# Which mutations suit a minibinder for an Elizabethkingia DUF6705 protein?

The target, a DUF6705 domain-containing protein from Elizabethkingia (possibly one domain of it): MKKLIFSIAIIFFGSYINAQTISLSQVPDQTPNGSYLKDIDNTLPLFTGTWTANFEGKQVTLNISDVIASHPRQILDTHYTSDVVFMRYSVKDANGNQLASTMNKTIANTNIISTFTSPDKNSVAFDYRGEECGIGEGFIILKKIDSNHIKWEYNSTGGLIDPTQCSDYSPNIKSYIPRTLDLTFTKQ

The starting design, a 67-residue minibinder: SKEDFRKLVRDFYKFLSVFSFESNVKIDPKELKKLQKLLKPIFLKNPNPNVVFKTVKEYMKEIFKKR

Predicted complex (target, then binder):
Amino acid sequence: MKKLIFSIAIIFFGSYINAQTISLSQVPDQTPNGSYLKDIDNTLPLFTGTWTANFEGKQVTLNISDVIASHPRQILDTHYTSDVVFMRYSVKDANGNQLASTMNKTIANTNIISTFTSPDKNSVAFDYRGEECGIGEGFIILKKIDSNHIKWEYNSTGGLIDPTQCSDYSPNIKSYIPRTLDLTFTKQ
Amino acid sequence: SKEDFRKLVRDFYKFLSVFSFESNVKIDPKELKKLQKLLKPIFLKNPNPNVVFKTVKEYMKEIFKKR
């Protein structure tokens, strides 16, 4: 009787551990439909706040939100929820004139939302949906260096989508975020 | 549709970022262009997400093996 009760308890504990909540660092193709990808390791808060860098004579400011729990997401055929942060930015020229800004955006209309954290718990990836007509779309990786410094990597894959087929296309549409694989931002 | 194609491209980016984490190597823009050339005819002919995902995984395993 006691051995049978113990076996039942182990089964229940195993099921409880695996019930729909998994790490935000999980590989995307192993995410069950209806899962909650939680930031169990508290990696996302490392990036919250305001960060600045200079790039090619321009001042770049990032504002990364507090963590938003259970945000609806999809990858391939899988629908899930995820802890996310979203990124807003402002880019100014050397004279302080604003070239681009998403600082007035919310998660509902921003173009940069986080996807997954790294297994080493020190990096986060973001989807960048680009500017109008998808100009500059790709992904961003942030890596924590120390309490006041993060490293920026931006990869654009704009060659897969023809922006001239967008009704709002103009040759003047630009992405002003830093197009580089190595830039350090400093916490403000 | 064009919207379905854009969603597939964004999902492709999610997998690239995960492979970048695992490799501890930045994705070379030249390698990204090669992968785009591989994927573009698949997208145009039959935009099946599972075929695209499998193709990306196999290509990234090749790159990861060299690292």

The binder's first helix lies across target strands carrying Ile75, Phe116, Asp127, Phe139 and Ile141. A binder loop and two more helices reach the surrounding surface, including the target's Asp29, Leu76, Glu153, Leu160 and Leu181.

All structures and effects on binding here are computed predictions, not measurements. Each trial mutates the working design, meaning the best binder so far, and is compared with it.

## Trial 1: K26Q

What happens to affinity when K26Q is introduced into the binder?

Predicted affinity rises. Lys26, in the loop after helix 1, rests against the target's Glu153 and hydrogen bonds to the backbone of its Leu181. Glutamine keeps both contacts, adds a hydrogen bond to Glu153 and packs against Leu181. Its shorter, neutral side chain seems to fit this spot more closely. K26Q enters the working design.

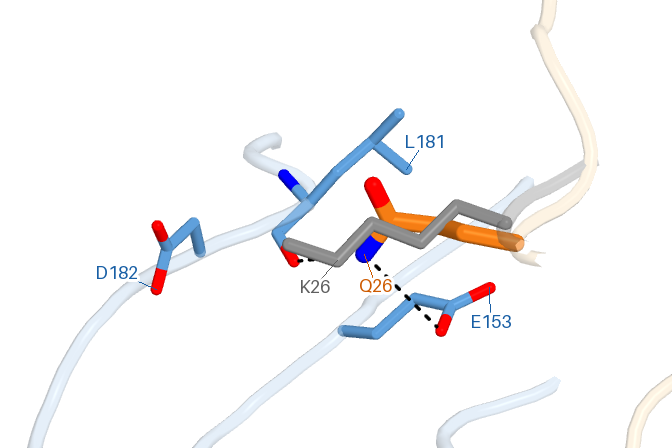
K26Q near the target's Glu153, Leu181 and Asp182, with the old side chain gray, the new one orange and target residues blue. Throughout, dashed lines are the polar contacts of just the one model drawn; some don't hold up in repeat predictions, and the text doesn't count them.

## Trial 2: K7T and P29N

Does pairing K7T with P29N improve or worsen binding?

It worsens predicted binding. In helix 1, Lys7 only grazes the target's Gln74, while threonine settles against its Ile75 and Leu76. In helix 2, Pro29 lies on the target's Leu181, a contact asparagine gives up. The binder also loses Asp11's hydrogen bond to the target's Leu76 backbone and Lys14's salt bridge to its Asp127. Either mutation could be responsible, and neither is kept.

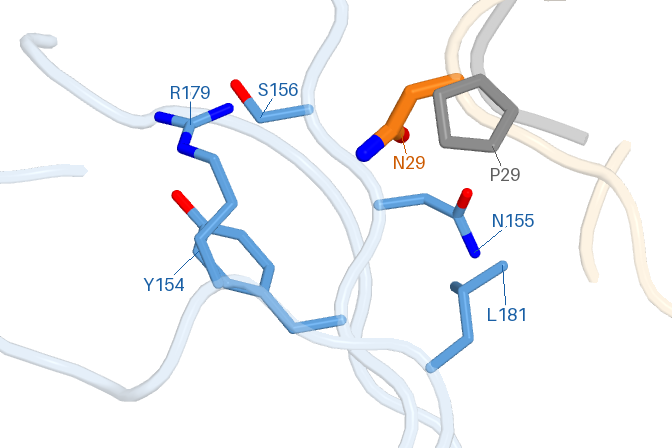
P29N beside the target's Tyr154, Asn155, Ser156, Arg179 and Leu181.

## Trial 3: P29M

Is P29M enhancing, neutral or detrimental?

Neutral, by prediction. Methionine also leaves the target's Leu181 and merely brushes its Ser156 and Arg179. That packing therefore appears dispensable, so its loss alone is a poor explanation for trial 2. The working design keeps proline.

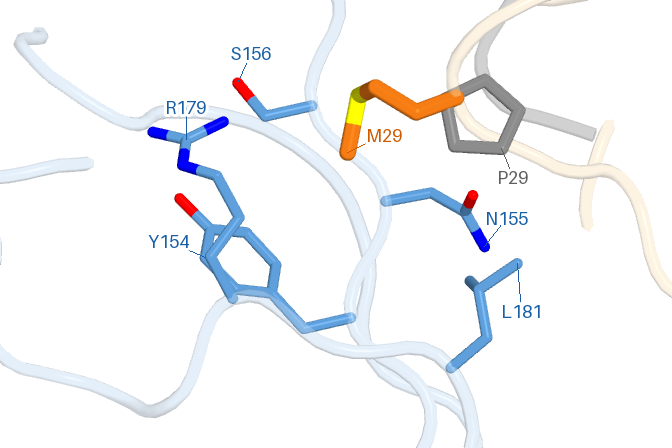
P29M with the target's Ser156, Arg179 and Leu181 nearby.

## Trial 4: V9G and I27K

Would V9G and I27K together hurt how the binder sticks?

Yes, they are predicted to hurt badly. Val9 in helix 1 packs against the target's Leu160 and Ile161, and Ile27 in the loop lightly touches its Phe139 and Glu153. The mutant has no reliable bound arrangement. Glycine removes a nonpolar side chain and tends to loosen helices, while lysine brings charge near an aromatic ring. Either might do the damage, and both are dropped.

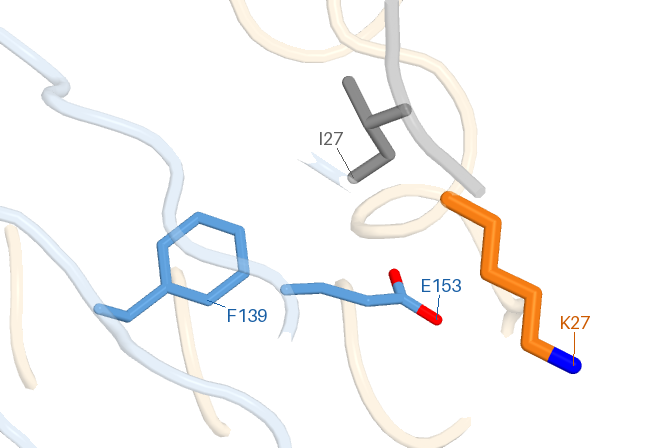
I27K near the target's Phe139 and Glu153.

## Trial 5: R6Y and P49I

How does affinity respond to R6Y with P49I?

It is expected to fall. Arg6 in helix 1 forms a salt bridge with the target's Glu137 and touches its Ile161. Tyrosine packs against Leu160 and Ile161 but cannot pair charges. In helix 3, Pro49 sits on the target's Leu76, whereas isoleucine finds no lasting partner. Both losses are plausible causes, and the pair is discarded.

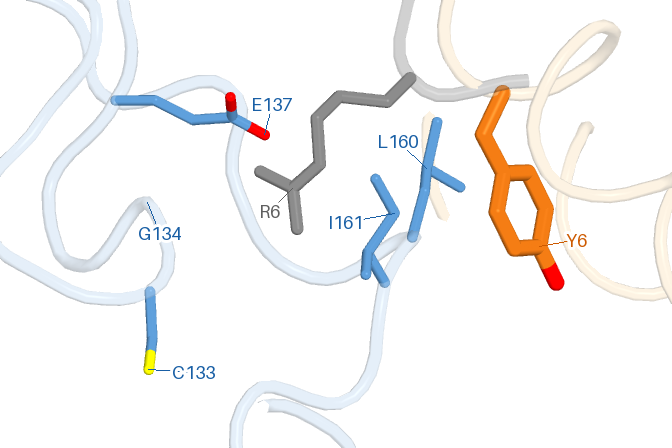
R6Y among the target's Glu137, Leu160 and Ile161.

## Trial 6: Q36F

Is binding better or worse with Q36F?

Better, in the prediction. Gln36 in helix 2 lies against the target's Thr157 and Leu160, and phenylalanine has the same partners. A nonpolar ring probably covers the leucine better than a polar amide does. The backbone of binder Ile27 also gains a hydrogen bond to the target's Asn155. Q36F joins K26Q in the working design.

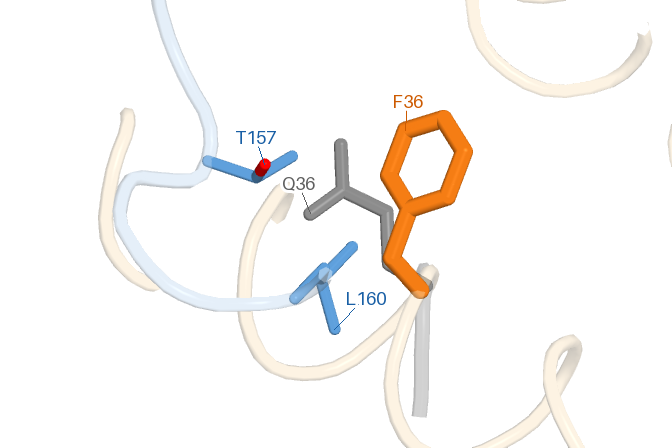
Q36F beside the target's Thr157 and Leu160.

## Trial 7: F21L

How should the effect of F21L be classified?

Its predicted effect is neutral. Phe21, late in helix 1, covers a target patch made of Thr117, Ser118, Ser123, Val124, Ala125 and Ile141. Leucine loses Thr117 and Val124 but holds the rest, suggesting that a smaller hydrophobic side chain is enough. Phenylalanine stays for now.

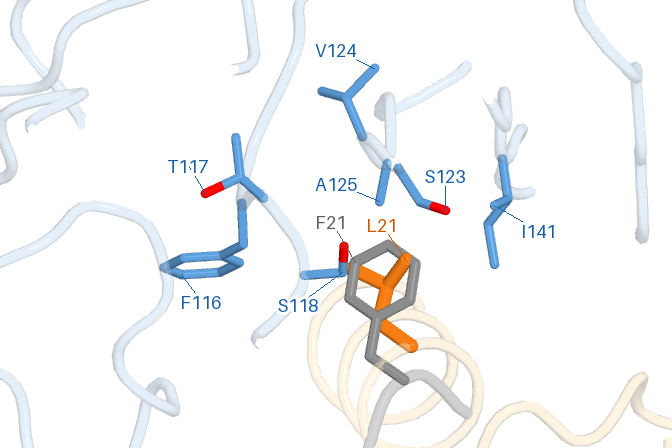
F21L at the target patch containing Thr117, Ser118, Ser123, Val124, Ala125 and Ile141.

## Trial 8: F21N

Would F21N weaken the binder's hold?

Yes, severely, according to the prediction. The packing that Phe21 provides gives way to a complex with no dependable placement of the binder. Asparagine is not far from leucine in size, so polarity is the likely problem: an amide is a poor partner for the target's Ala125 and Ile141. F21N is set aside.

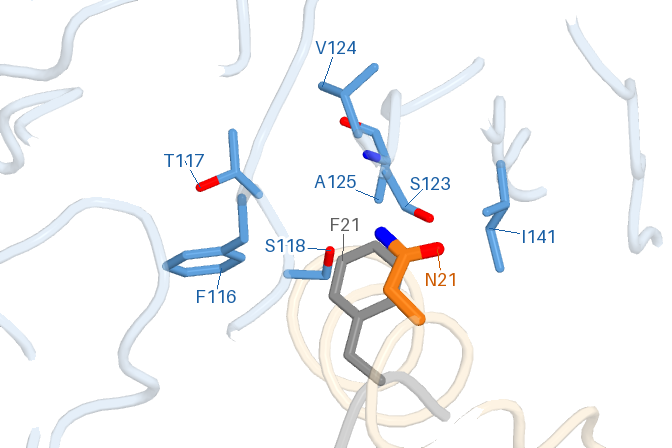
F21N near the target's Ser118, Ser123, Ala125 and Ile141.

## Trial 9: K2L and L16I

What do K2L and L16I together do to affinity?

Predicted affinity holds steady. At the start of helix 1, Lys2 hydrogen bonds to the target's Gln165, which leucine scarcely reaches. Further along, isoleucine meets the target's Phe139 just as Leu16 does. The bond at the helix tip seems to matter little, though the two changes could offset each other. Neither is carried forward.

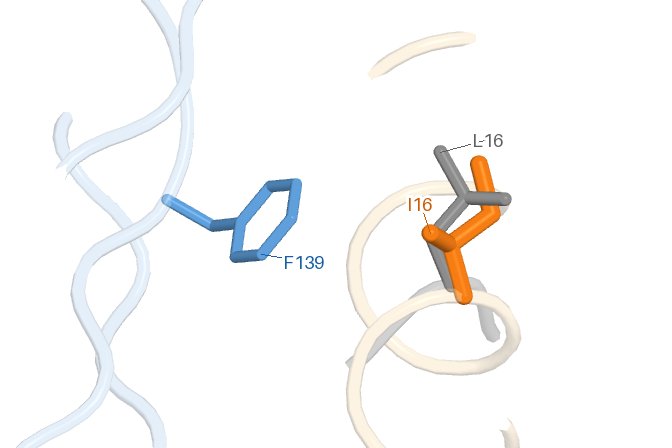
L16I beside the target's Phe139.

## Trial 10: V9I

Does V9I strengthen or weaken binding?

Neither; the prediction looks neutral. In the working design, Val9 touches the target's Ile161, and the larger isoleucine reaches its Leu160 too. Meanwhile, binder Arg10 loses contact with the target's Glu137. Both branched, nonpolar residues appear to suit this surface, and valine remains.

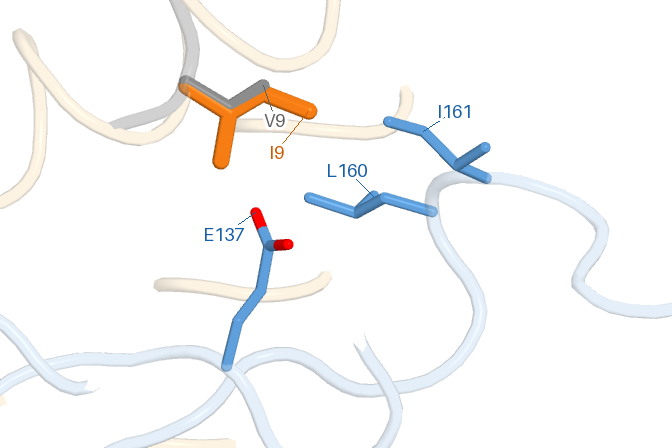
V9I near the target's Glu137, Leu160 and Ile161.

## Trial 11: K14T and F21L

Does K14T with F21L count as enhancing, neutral or detrimental?

Strongly enhancing, by prediction. Lys14, midway along helix 1, touches the target's Ile75 and Thr115 and forms a salt bridge with its Asp127, but also sits near its positively charged Arg73. Threonine gives up the bridge, escapes the repulsion and packs against Ile75 and Phe116. Leu21 makes the same contacts as in trial 7, and binder Lys7 gains a hydrogen bond to the target's Leu76 backbone.

Since F21L alone looks neutral, the gain probably comes from K14T, perhaps with help from its partner. A compact, uncharged residue may suit this partly hydrophobic spot better than a salt bridge does. Both mutations enter the working design.

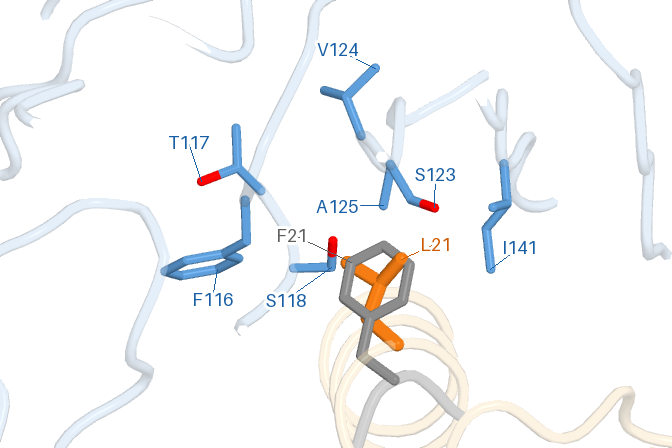
F21L with the target's Phe116, Ser118, Ser123, Ala125 and Ile141.

## Trial 12: N50H

Would N50H harm binding?

Yes, it is predicted to. Asn50 in helix 3 rests on the target's Asp29 and hydrogen bonds to its Gln30 backbone. Histidine bonds to the target's Asp77 instead, while binder Pro47 and Pro49 lose their packing on Asp77 and Ile75, respectively. The bulkier ring may shift this end of the helix. Asparagine stays.

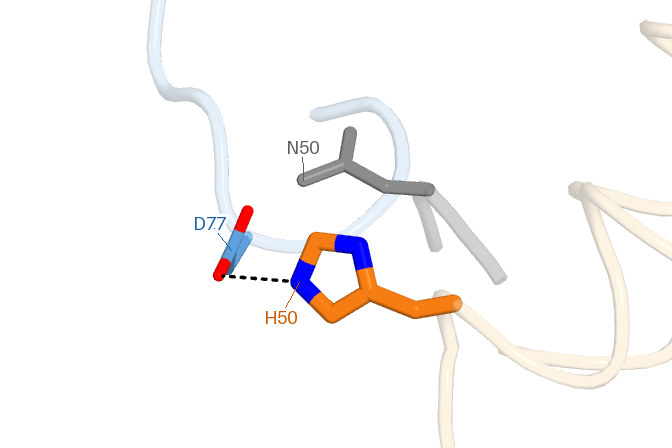
N50H near the target's Asp77, with the old binder laid onto the new pose.

## Trial 13: Y13N and I27V

Where does affinity go with Y13N and I27V?

Predicted affinity falls sharply. Tyr13 in helix 1 packs against the target's Glu137, Gly138, Phe139 and Leu160, and hydrogen bonds to the backbone of Glu137 and Thr157. Asparagine still touches Gly138 and Phe139 and bonds to Thr157, but loses Glu137 and Leu160. Binder Val27 keeps Ile27's backbone bond to the target's Asn155 and adds packing there and on Phe139. The contacts cast suspicion on Y13N, but this trial cannot separate the two. Both are dropped.

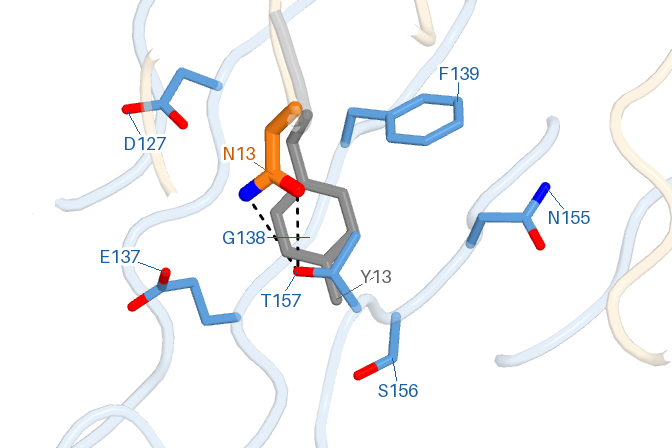
Y13N among the target's Glu137, Gly138, Phe139 and Thr157.

## Trial 14: E22N and N50Q

Do E22N and N50Q improve or worsen binding?

They are expected to worsen it. At the end of helix 1, asparagine touches the target's Pro119 as Glu22 does. Glutamine at position 50 abandons the target's Asp29 and Gln30 and only skims its Asp77. This echoes N50H and suggests that asparagine's short reach matters, although E22N may contribute. The working design is unchanged.

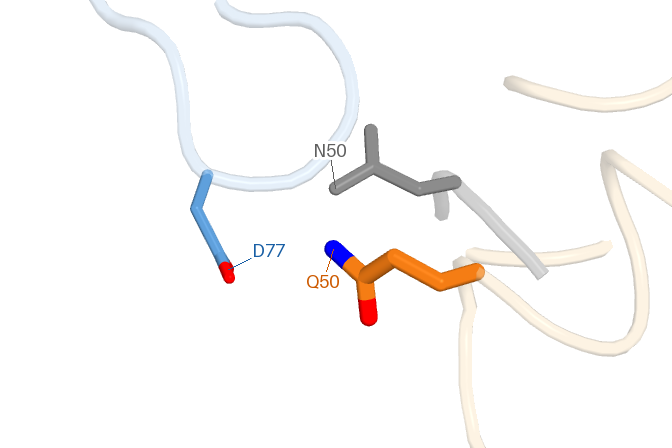
N50Q near the target's Asp77, with the old binder laid onto the new pose.

## Trial 15: Y13N

What kind of effect does Y13N have alone?

A detrimental one, in the prediction. Asparagine again bonds to the target's Thr157 but lacks tyrosine's backbone bonds and its packing on Glu137 and Leu160. The decline is smaller than in trial 13, so I27V probably adds to the harm there, for reasons its contacts do not reveal. Tyr13 is retained.

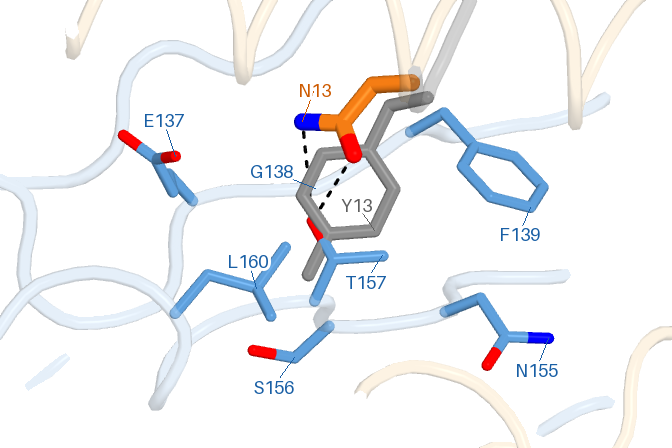
Y13N with the target's Glu137, Gly138, Phe139, Thr157 and Leu160.

## Trial 16: Y13M

Would Y13M hurt the binder's grip?

Yes, binding is predicted to weaken. Methionine packs against the target's Gly138, Phe139, Ser156 and Thr157, but loses Leu160 and the hydrogen bonds to the Glu137 and Thr157 backbone. Since neither a small polar residue nor a flexible nonpolar one matches tyrosine, the site seems to favor its combination of ring and hydroxyl. Y13M is discarded.

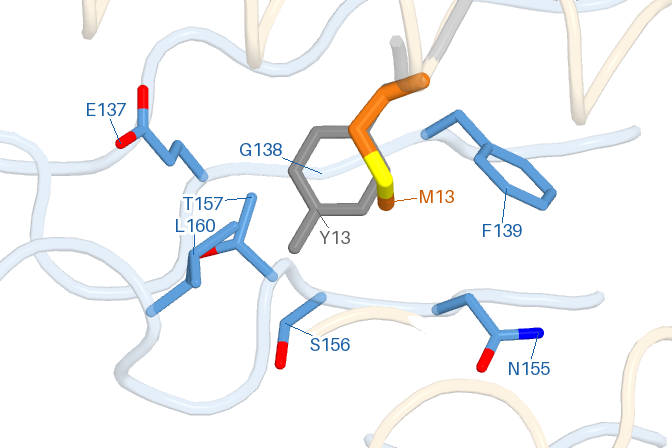
Y13M among the target's Glu137, Phe139, Ser156, Thr157 and Leu160.

## Trial 17: F53M

What happens to affinity with F53M?

It falls in the prediction. Phe53 in helix 3 packs against the target's Val27, while methionine lies against the charged Asp29 instead. Binder Pro49 also loses the target's Ile75 and Thr78, and binder Asn50 loses its bond to the Gln30 backbone. The rigid ring may help seat the whole helix, and it stays.

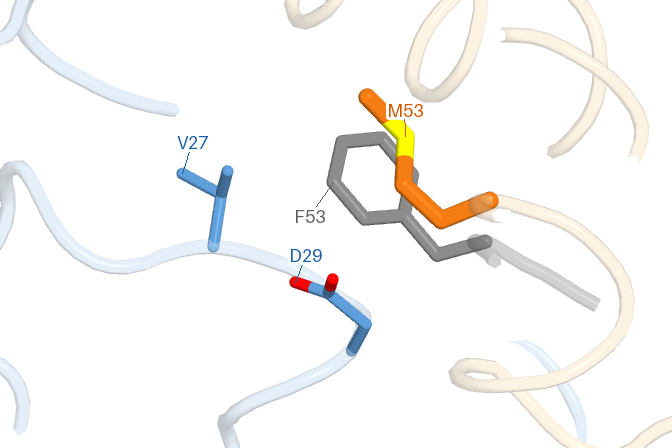
F53M near the target's Val27 and Asp29.

## Trial 18: V18T

Is V18T a gain or a loss for binding?

A predicted loss. Val18 in helix 1 packs against the target's Val27 and Phe116, whereas threonine contacts only its Pro28. The side chains have nearly the same shape, so replacing a methyl with a hydroxyl between hydrophobic partners is the likely cost. Valine is kept.

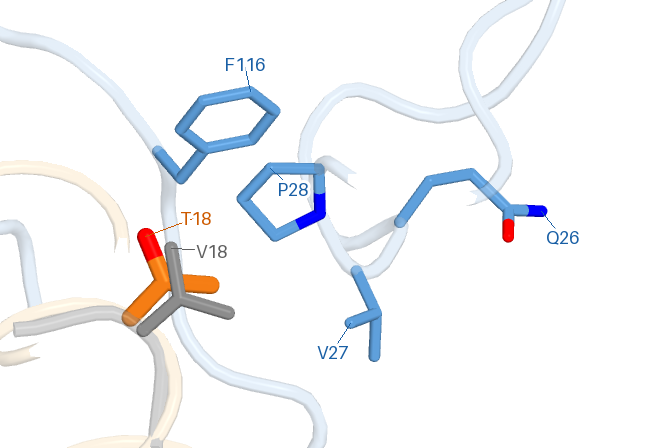
V18T beside the target's Val27, Pro28 and Phe116.

## Which design comes out best?

The design from trial 11, carrying K14T, F21L, K26Q and Q36F, has a confidently modelled interface and is predicted to bind far better than the starting design.

Its sequence: SKEDFRKLVRDFYTFLSVFSLESNVQIDPKELKKLFKLLKPIFLKNPNPNVVFKTVKEYMKEIFKKR

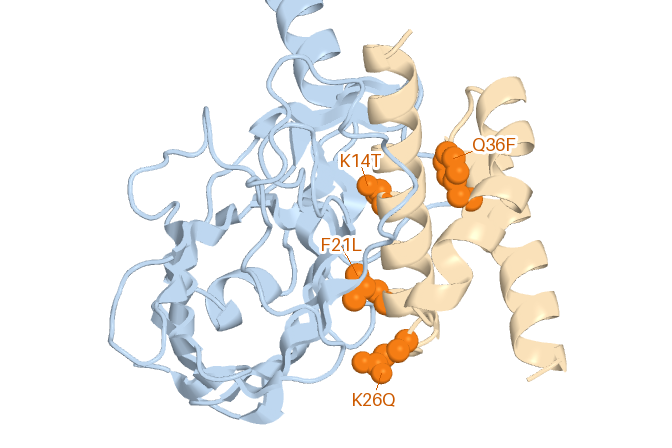
The whole final complex, with the target pale blue, the binder pale orange and side chains that differ from the start as orange spheres.

## What does this target want from a binder?

The predictions favor an interface built around helix 1. Binder position 13 prefers tyrosine, which packs by the target's Phe139 and bonds to its backbone. Position 18 prefers nonpolar valine against the target's Val27 and Phe116, and position 21 takes leucine or phenylalanine over its Ala125 and Ile141. Valine or isoleucine suits position 9. Threonine is favored over lysine at position 14, though it is tested only alongside F21L.

Beyond that helix, the predictions favor glutamine at binder position 26 for the target's Glu153 and Leu181, phenylalanine at 36 for its Leu160, asparagine at 50 for its Gln30 backbone, and phenylalanine at 53 for its Val27.

They argue against polar residues at binder positions 18 and 21, replacing Tyr13 or Phe53, and larger side chains at 50. With less certainty, because these changes come in pairs, they also discourage glycine at 9, lysine or valine at 27, and giving up Arg6 or Pro49.